# Side-chain swaps in a nanobody modelled against a PqqD family protein

The target was a PqqD family protein from *Ornithinimicrobium cryptoxanthini*.

Target sequence: MTTRYQRPDHLGLIEMDGEADTWPSAYLAILPAGPIHTLDPTGYLIWCTAVDVGEETEVIAEVCVITGETAGHIGADVTAFLGELVRMGLLKAGPES

Starting nanobody, numbered sequentially along the chain: QVQLVESGGGLVQAGGSLRLSCAASGFIIEDHNVAWYRQAPGKEREWVAAIAKDELTFKYADSVKGRFTISRDNAKNTVYLQMNSLKPEDTAVYYCYVGTHGGYWGQGTQVTVSA

Structure prediction before any mutation:
């Protein structure tokens, strides 16, 4: 039941510094002419984690490590947001592993 | 073999300081987000602080902000928790944790803060 995520080809990314104790935000776009998307600190943390660890269950676990939240509280929201990132073209989703 | 080993705990008077270490072996800690948790007797394990692998992002539980500092020394494959202005309420076993590959805990180090 676990989806794997990857960075799509042709993605442009500009990180924006955040406040202390805050994950940065970012602008992302599919090059050369895709729309620019803005991810706030929470959204960008989820995106970075997905690209880094790939597997959805591990994404939720790592987001919990950084935020101090529990999987019971945020797991469904993280899964839903990953689906939105795929819909926007900012992540590629693969078959269950 | 992947291992996390905590050290640096001990008995200290209120207002004192300790530095905990979490040494990693079998993997490169630089590539991972790391958190400290603690568990007092009769309580659930509580998240205390985290450091992201980019070393630019740190987070702390409200109960320890301004008193505790998380850091890492990637050359020594080690993460630290500097604990200042210690209170009896900080008494607990302290664990480090890495969430990748199903999660990995250290064995814990006891911190006891006397009044």
């Amino acid at each position: 039941m676990t989806t794997r995520y990857q960075r799509p080809d042709h993605l442009g990314l500009i990180e924006m510094d955040g406040e202390a104790d805050t994950w940065p935000s970012a602008y992302l776009a599919i090059l050369p002419a895709g729309p620019i998307h803005t991810l706030d600190p929470t959204g960008y943390l989820i995106w970075c984690t997905a690209v880094d660890v790939g597997e959805e269950t591990e994404v939720i676990a790592e987001v919990c490590v950084i935020t101090g939240e529990t999987a019971g509280h945020i797991g469904a929201d993280v899964t839903a947001f990953l689906g939105e990132l795929v819909r926007m073209g900012l992540l590629k989703a693969g078959p269950e592993s | 073999q992947v291992q996390l080993v905590e050290s640096g705990g001990g008995l200290v008077q209120a207002g004192g300081s300790l530095r905990l270490s979490c040494a990693a072996s079998g993997f490169i800690i630089e590539d991972h987000n790391v958190a400290w948790y603690r568990q007092a007797p009769g309580k659930e394990r509580e998240w205390v602080a985290a450091i992201a692998k980019d070393e630019l992002t740190f987070k702390y539980a409200d109960s320890v902000k301004g008193r505790f500092t998380i850091s890492r020394d990637n050359a020594k494959n080690t993460v630290y928790l500097q604990m200042n202005s210690l209170k009896p309420e900080d008494t607990a076993v302290y664990y480090c944790y890495v969430g990748t590959h199903g999660g990995y805990w250290g064995q814990g180090t006891q911190v006891t803060v006397s009044a």

All structures and binding effects described here are model predictions, not experimental findings.

## Around target Glu62, Val65 and Ile66

The first candidate paired Asn33Leu in CDR1 with Gly99Val in CDR3, and its predicted effect on binding was unfavorable. Binder Asn33 had hydrogen-bonded to target Glu62 and rested against Ile66, while binder Gly99 only grazed the same helix. The variant could not be placed reliably, so its contacts were unknown. Leucine cannot form the side-chain hydrogen bond and valine restricts the backbone, so either swap might have been responsible.

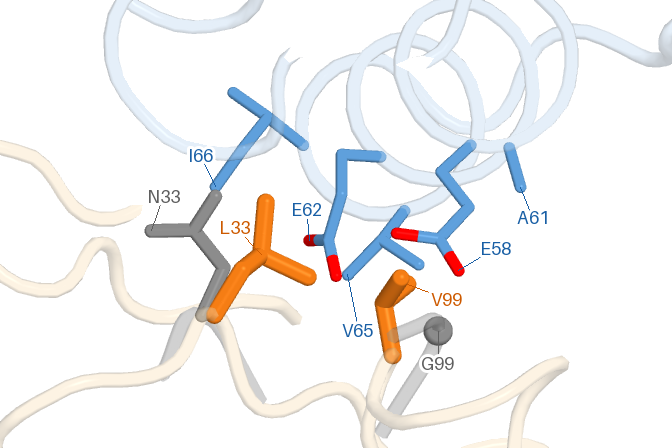
Asn33Leu and Gly99Val, laid onto the earlier pose near target Glu62, Val65 and Ile66, with old side chains gray, new ones orange and target residues blue. In every panel, a dashed line is a polar contact in that particular model; the text counts only contacts that most of the models share.

Following Asn33Gln and Lys53Ile, the target was expected to be bound worse than by the current lead, still the starting design. Again no dependable pose emerged. Glutamine kept the amide but lengthened its reach, while isoleucine removed the CDR2 charge that had formed a salt bridge with target Asp52.

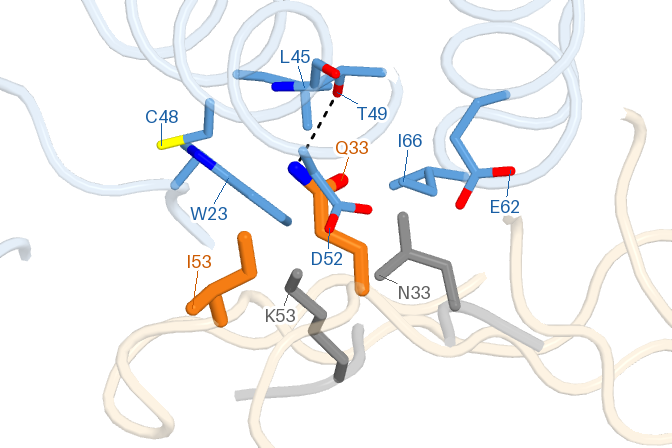
Asn33Gln and Lys53Ile with target residues including Asp52, Glu62 and Ile66.

The variant combining Ile51Phe and Tyr97Gly was predicted to bind worse, and its placement was also uncertain. Binder Ile51 had scarcely reached target Ile66, whereas Tyr97, in CDR3, had lain against target Val65. Removing that ring was a plausible cause, although the bulkier Phe51 could have contributed.

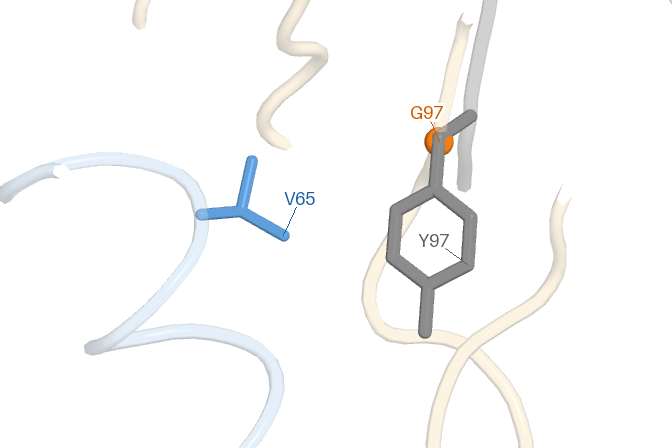
Tyr97Gly beside target Val65.

## The CDR2 face

For Phe58Leu, the computed effect on binding was neutral. Both side chains merely brushed target Asp21, suggesting that the ring contributed little. A backbone hydrogen bond from binder His101 to target Glu58 disappeared without evident cost, and the lead was unchanged.

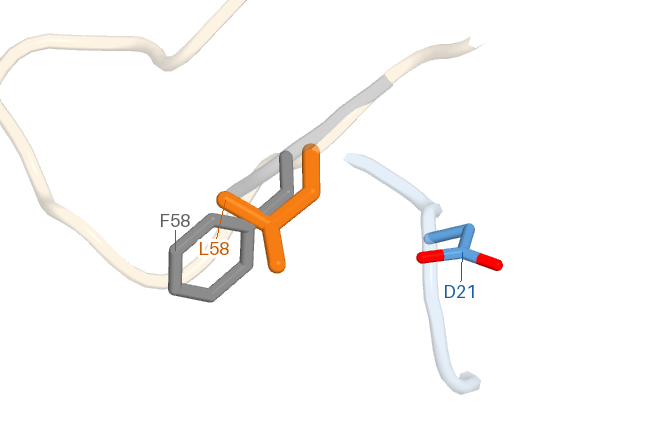
Phe58Leu beside target Asp21.

With Ala52Tyr, the model bound the target better than the current lead did. Alanine had touched only target Trp23, but tyrosine extended across Trp23, Leu45 and Ile66, and neighboring binder Lys53 now also leaned on target Asp52. The ring probably covered a hydrophobic surface that a methyl group could not span. This candidate became the lead.

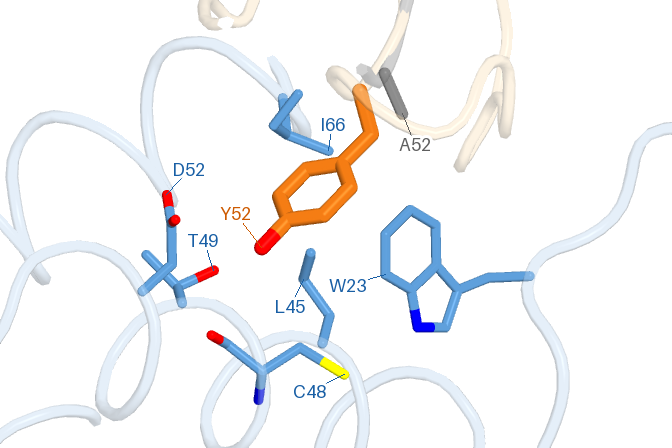
Ala52Tyr among target residues including Trp23, Leu45 and Ile66.

The Lys53Arg variant was predicted to bind better still and was carried forward. Arginine stayed against target Asp52 but exchanged the salt bridge for a hydrogen bond to its backbone. In CDR1, binder His32 and Asn33 gained hydrogen bonds to target Glu62, while Asn33 left Ile66. The broad guanidinium group may have offered better bonding geometry, though the gain could also have come from the resettled CDR1.

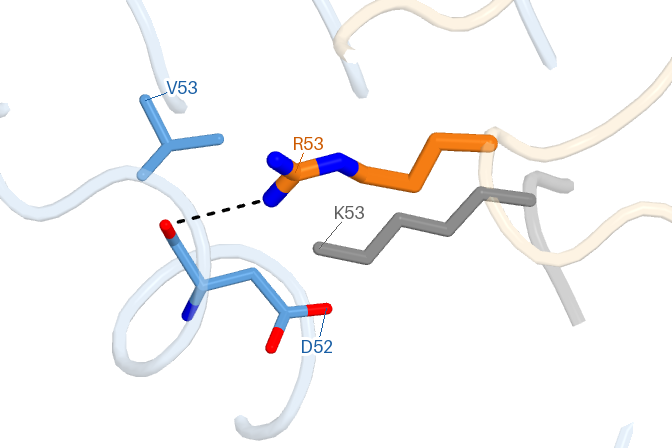
Lys53Arg beside target Asp52 and Val53.

## The target helix and the surface near Trp23

Tyr97Leu together with His101Asn had a strongly unfavorable predicted effect. Leucine still met target Val65, but Asn101 hardly reached target Glu58, to which the histidine's backbone had been bonded. Earlier candidates had lost that bond without penalty, so suspicion fell on the missing tyrosine ring, although the swaps were not separated.

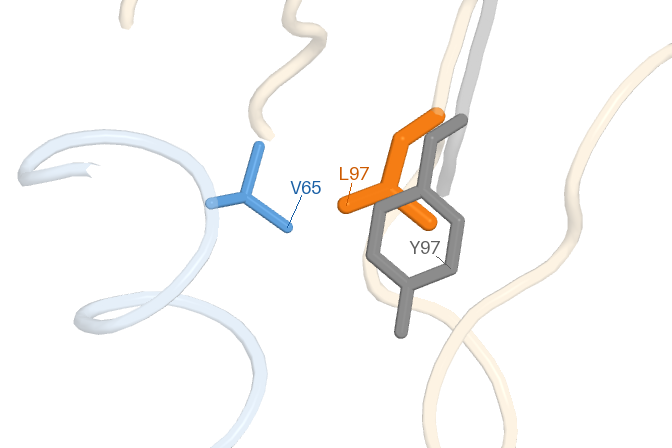
Tyr97Leu beside target Val65.

After Asn33Ala and Thr57Arg, binding was expected to improve on the current lead. Binder Ala33 gave up the side-chain hydrogen bonds to target Glu62, kept the backbone one, and sat against Glu62, Val65 and Ile66. In CDR2, Arg57 preserved the contact with target Trp23 and added a salt bridge to Glu15. Binder Tyr52 also shifted from target Leu45 toward Thr49 and bonded to the Cys48 backbone. A closer fit at the helix and a new charge pair were both plausible explanations, and the swaps were retained together.

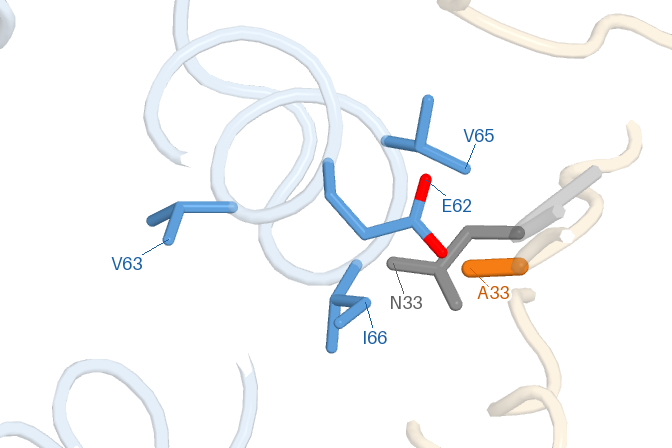
Asn33Ala beside target Glu62, Val63, Val65 and Ile66.

## Binder positions 52 and 53

The variant carrying Glu30Ser and Tyr52Thr bound worse in the model. Binder position 30, in CDR1, had no stable target contact with either residue. Threonine at 52 still touched target Trp23 and Ile66, but lost the tyrosine's contact with Thr49 and its hydrogen bonds to Asp52 and the Cys48 backbone.

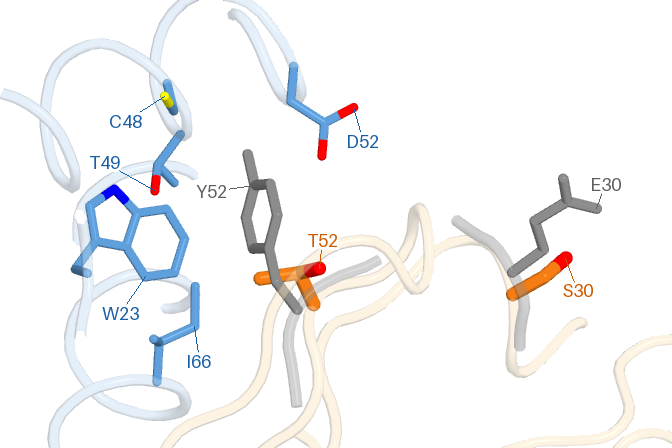
Tyr52Thr and Glu30Ser, with target Trp23, Cys48, Thr49, Asp52 and Ile66.

Tyr52Thr alone was likewise predicted to be unfavorable, showing that the setback did not require Glu30Ser. The same tyrosine contacts vanished, and a new salt bridge between binder Arg53 and target Asp52 did not compensate. Threonine has a hydroxyl, but apparently held it too close to the backbone to reach the same partners.

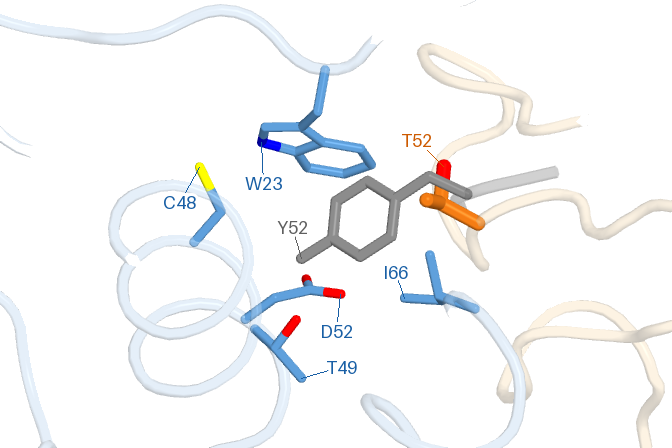
Tyr52Thr with target Trp23, Cys48, Thr49, Asp52 and Ile66.

Following Arg53Val, modelled binding was weaker than that of the current lead. The arginine had rested on target Asp52 and bonded to its backbone, whereas valine made only glancing contact with Asp52 and Glu62. Hydrogen bonds gained by binder Tyr52 and Thr100 did not make up the difference. This acidic region seemed to suit a long, basic side chain, consistent with the earlier candidate containing Ile53.

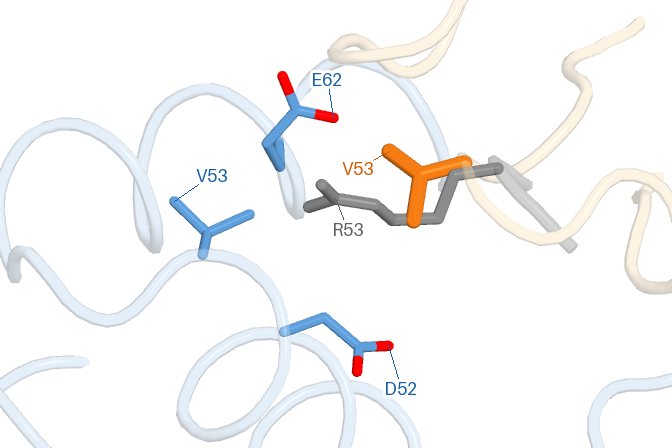
Arg53Val near target Asp52, Val53 and Glu62.

The Tyr52Ser variant was also computed to bind worse. Serine retained only the contact with target Trp23, losing even Ile66. Alanine, threonine and serine had now each fared worse than tyrosine here, which pointed to a need for size and reach.

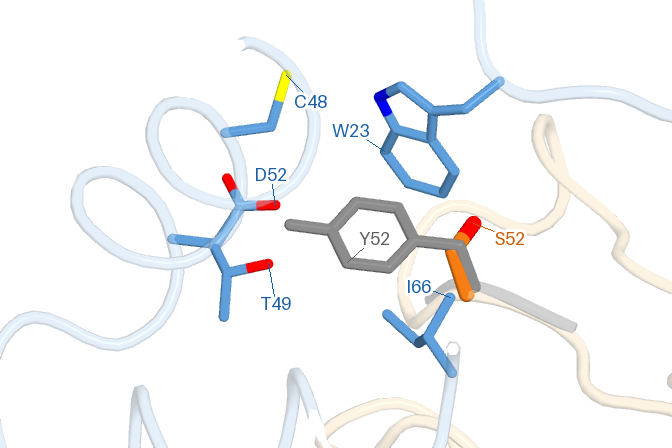
Tyr52Ser with target Trp23, Cys48, Thr49, Asp52 and Ile66.

For Tyr52Thr combined with Gly99Tyr, the predicted effect was unfavorable. The new CDR3 tyrosine lay against target Glu58 and Ala61, which glycine had only skimmed, but position 52 again lost its hydrogen bonds and its contact with target Thr49. An aromatic ring added elsewhere did not replace the one removed from CDR2.

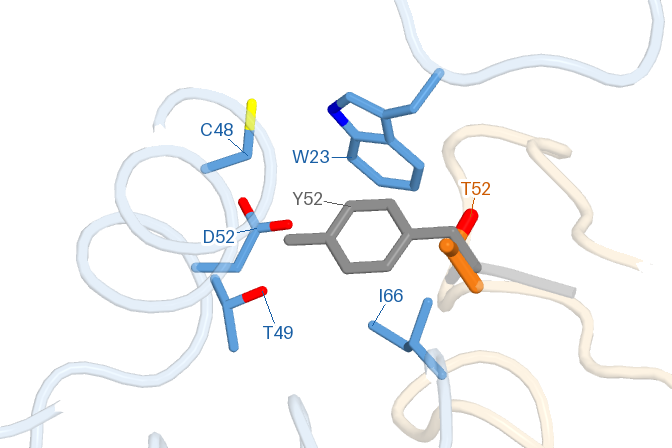
Tyr52Thr, from the candidate also carrying Gly99Tyr, with target Trp23, Cys48, Thr49, Asp52 and Ile66.

## CDR3 and the surrounding contacts

With Gly99Tyr and Thr100Ile, the target was expected to be bound about as well as by the current lead. Binder Tyr99 again covered target Glu58 and Ala61, while Ile100 lost the threonine's faint contact with Glu58. Binder Arg53 traded its bond to the target Asp52 backbone for a salt bridge with Glu62. Position 99 evidently had room for a ring, but the pair brought no net benefit and was not kept.

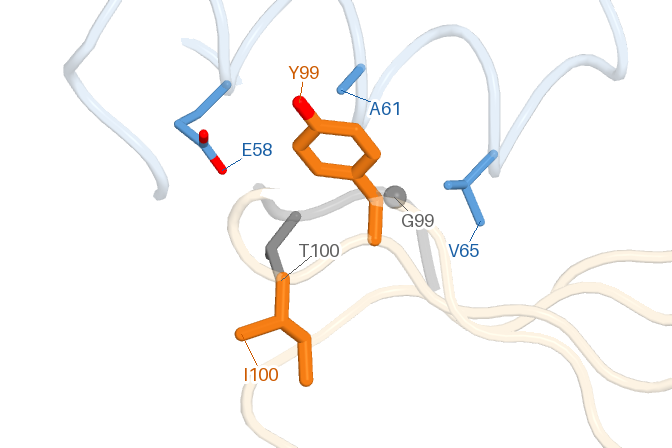
Gly99Tyr and Thr100Ile near target Glu58, Ala61 and Val65.

The Tyr97Asp variant was predicted to bind far worse. Aspartate all but lost contact with target Val65, binder Ala33 withdrew from the same residue, and the hydrogen bonds to the target Asp52 backbone and from the binder His101 backbone disappeared. A short, negative side chain was probably ill suited to a hydrophobic spot on an acidic helix. This swap isolated position 97 and, with the earlier glycine and leucine candidates, suggested that a large aromatic residue mattered there.

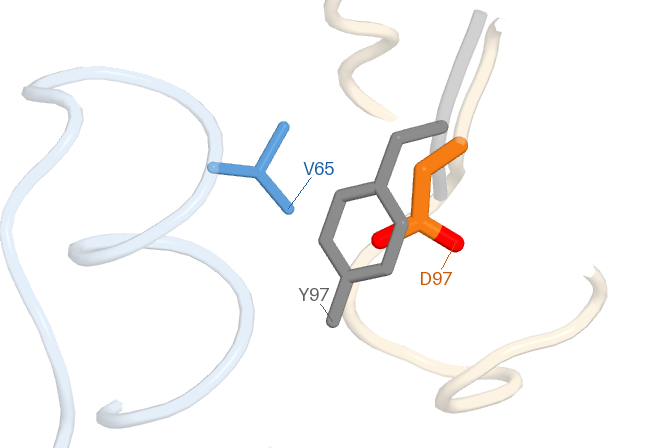
Tyr97Asp beside target Val65.

Ala35Pro with Val98Thr was markedly unfavorable for predicted binding. Binder Pro35, in CDR1, touched target Val65 as alanine had, while Thr98 lost the valine's marginal contact with it and binder Ala33 also slipped off it. These modest changes did not readily explain so large an effect. Proline, which lacks a backbone amide hydrogen, may have disturbed the underlying strand, but neither swap was tested alone.

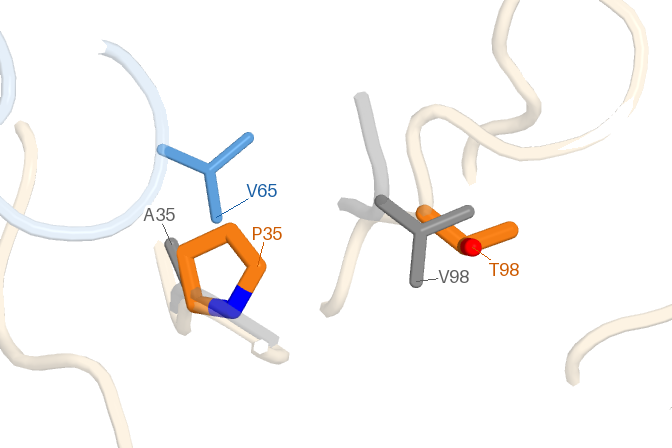
Ala35Pro and Val98Thr near target Val65.

Following Phe58Met, computed binding was about equal to that of the current lead, which was retained. The phenylalanine had by then settled against target Asp21, whereas methionine only brushed Asp21 and Thr22. As with leucine, the ring appeared dispensable. The Asp21 contact had also been lost whenever Tyr52 was replaced, but now seemed unlikely to explain those results.

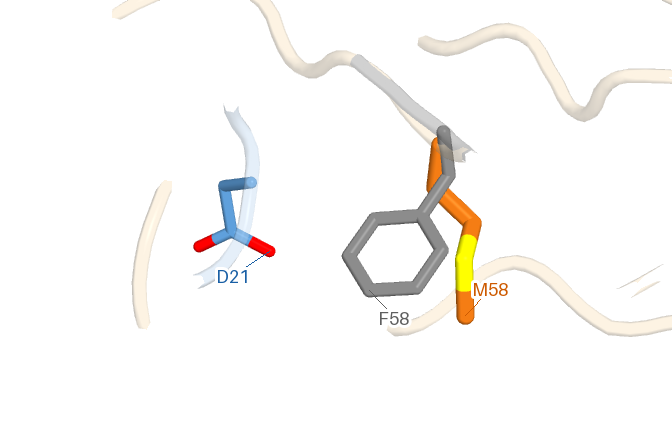
Phe58Met beside target Asp21.

## The interface as a whole

The best design carried Asn33Ala, Ala52Tyr, Lys53Arg and Thr57Arg. It was predicted to bind far better than the starting nanobody, with moderate confidence in the modelled interface.

Final sequence: QVQLVESGGGLVQAGGSLRLSCAASGFIIEDHAVAWYRQAPGKEREWVAAIYRDELRFKYADSVKGRFTISRDNAKNTVYLQMNSLKPEDTAVYYCYVGTHGGYWGQGTQVTVSA

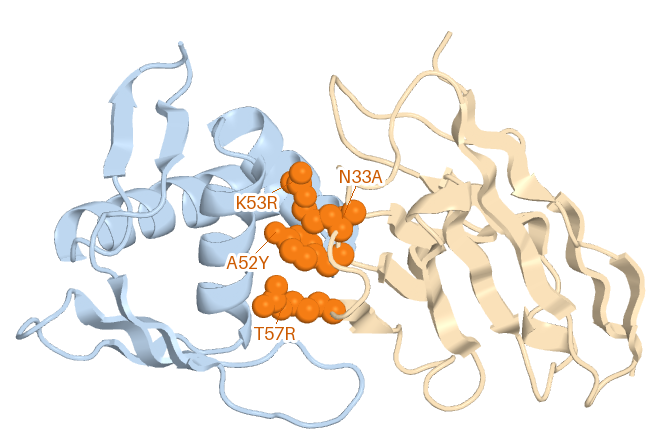
The final complex, with the target pale blue, the binder pale orange and the side chains that differ from the start as orange spheres.

The predictions favored a binder that covered target Trp23, Val65 and Ile66 and met the nearby acidic residues with basic side chains. The clearest preferences were for tyrosine at binder position 52, spanning Trp23 and Ile66 while hydrogen-bonding to the Cys48 backbone and Asp52; arginine at 53, against Asp52; and tyrosine at 97, over Val65. A small residue at 33 and an arginine at 57, reaching target Glu15, were favored as a pair. Binder Trp47 and Ala50 also lay against the end of the target helix, but were never varied.

Binder position 58 tolerated other hydrophobic residues, and added bulk at 99 showed no clear advantage. The predictions argued against small side chains at 52, short hydrophobic ones at 53, and replacing the ring at 97, particularly with an acid. Leucine or glutamine at 33 and proline at 35 also warranted caution, although each was seen only alongside another swap.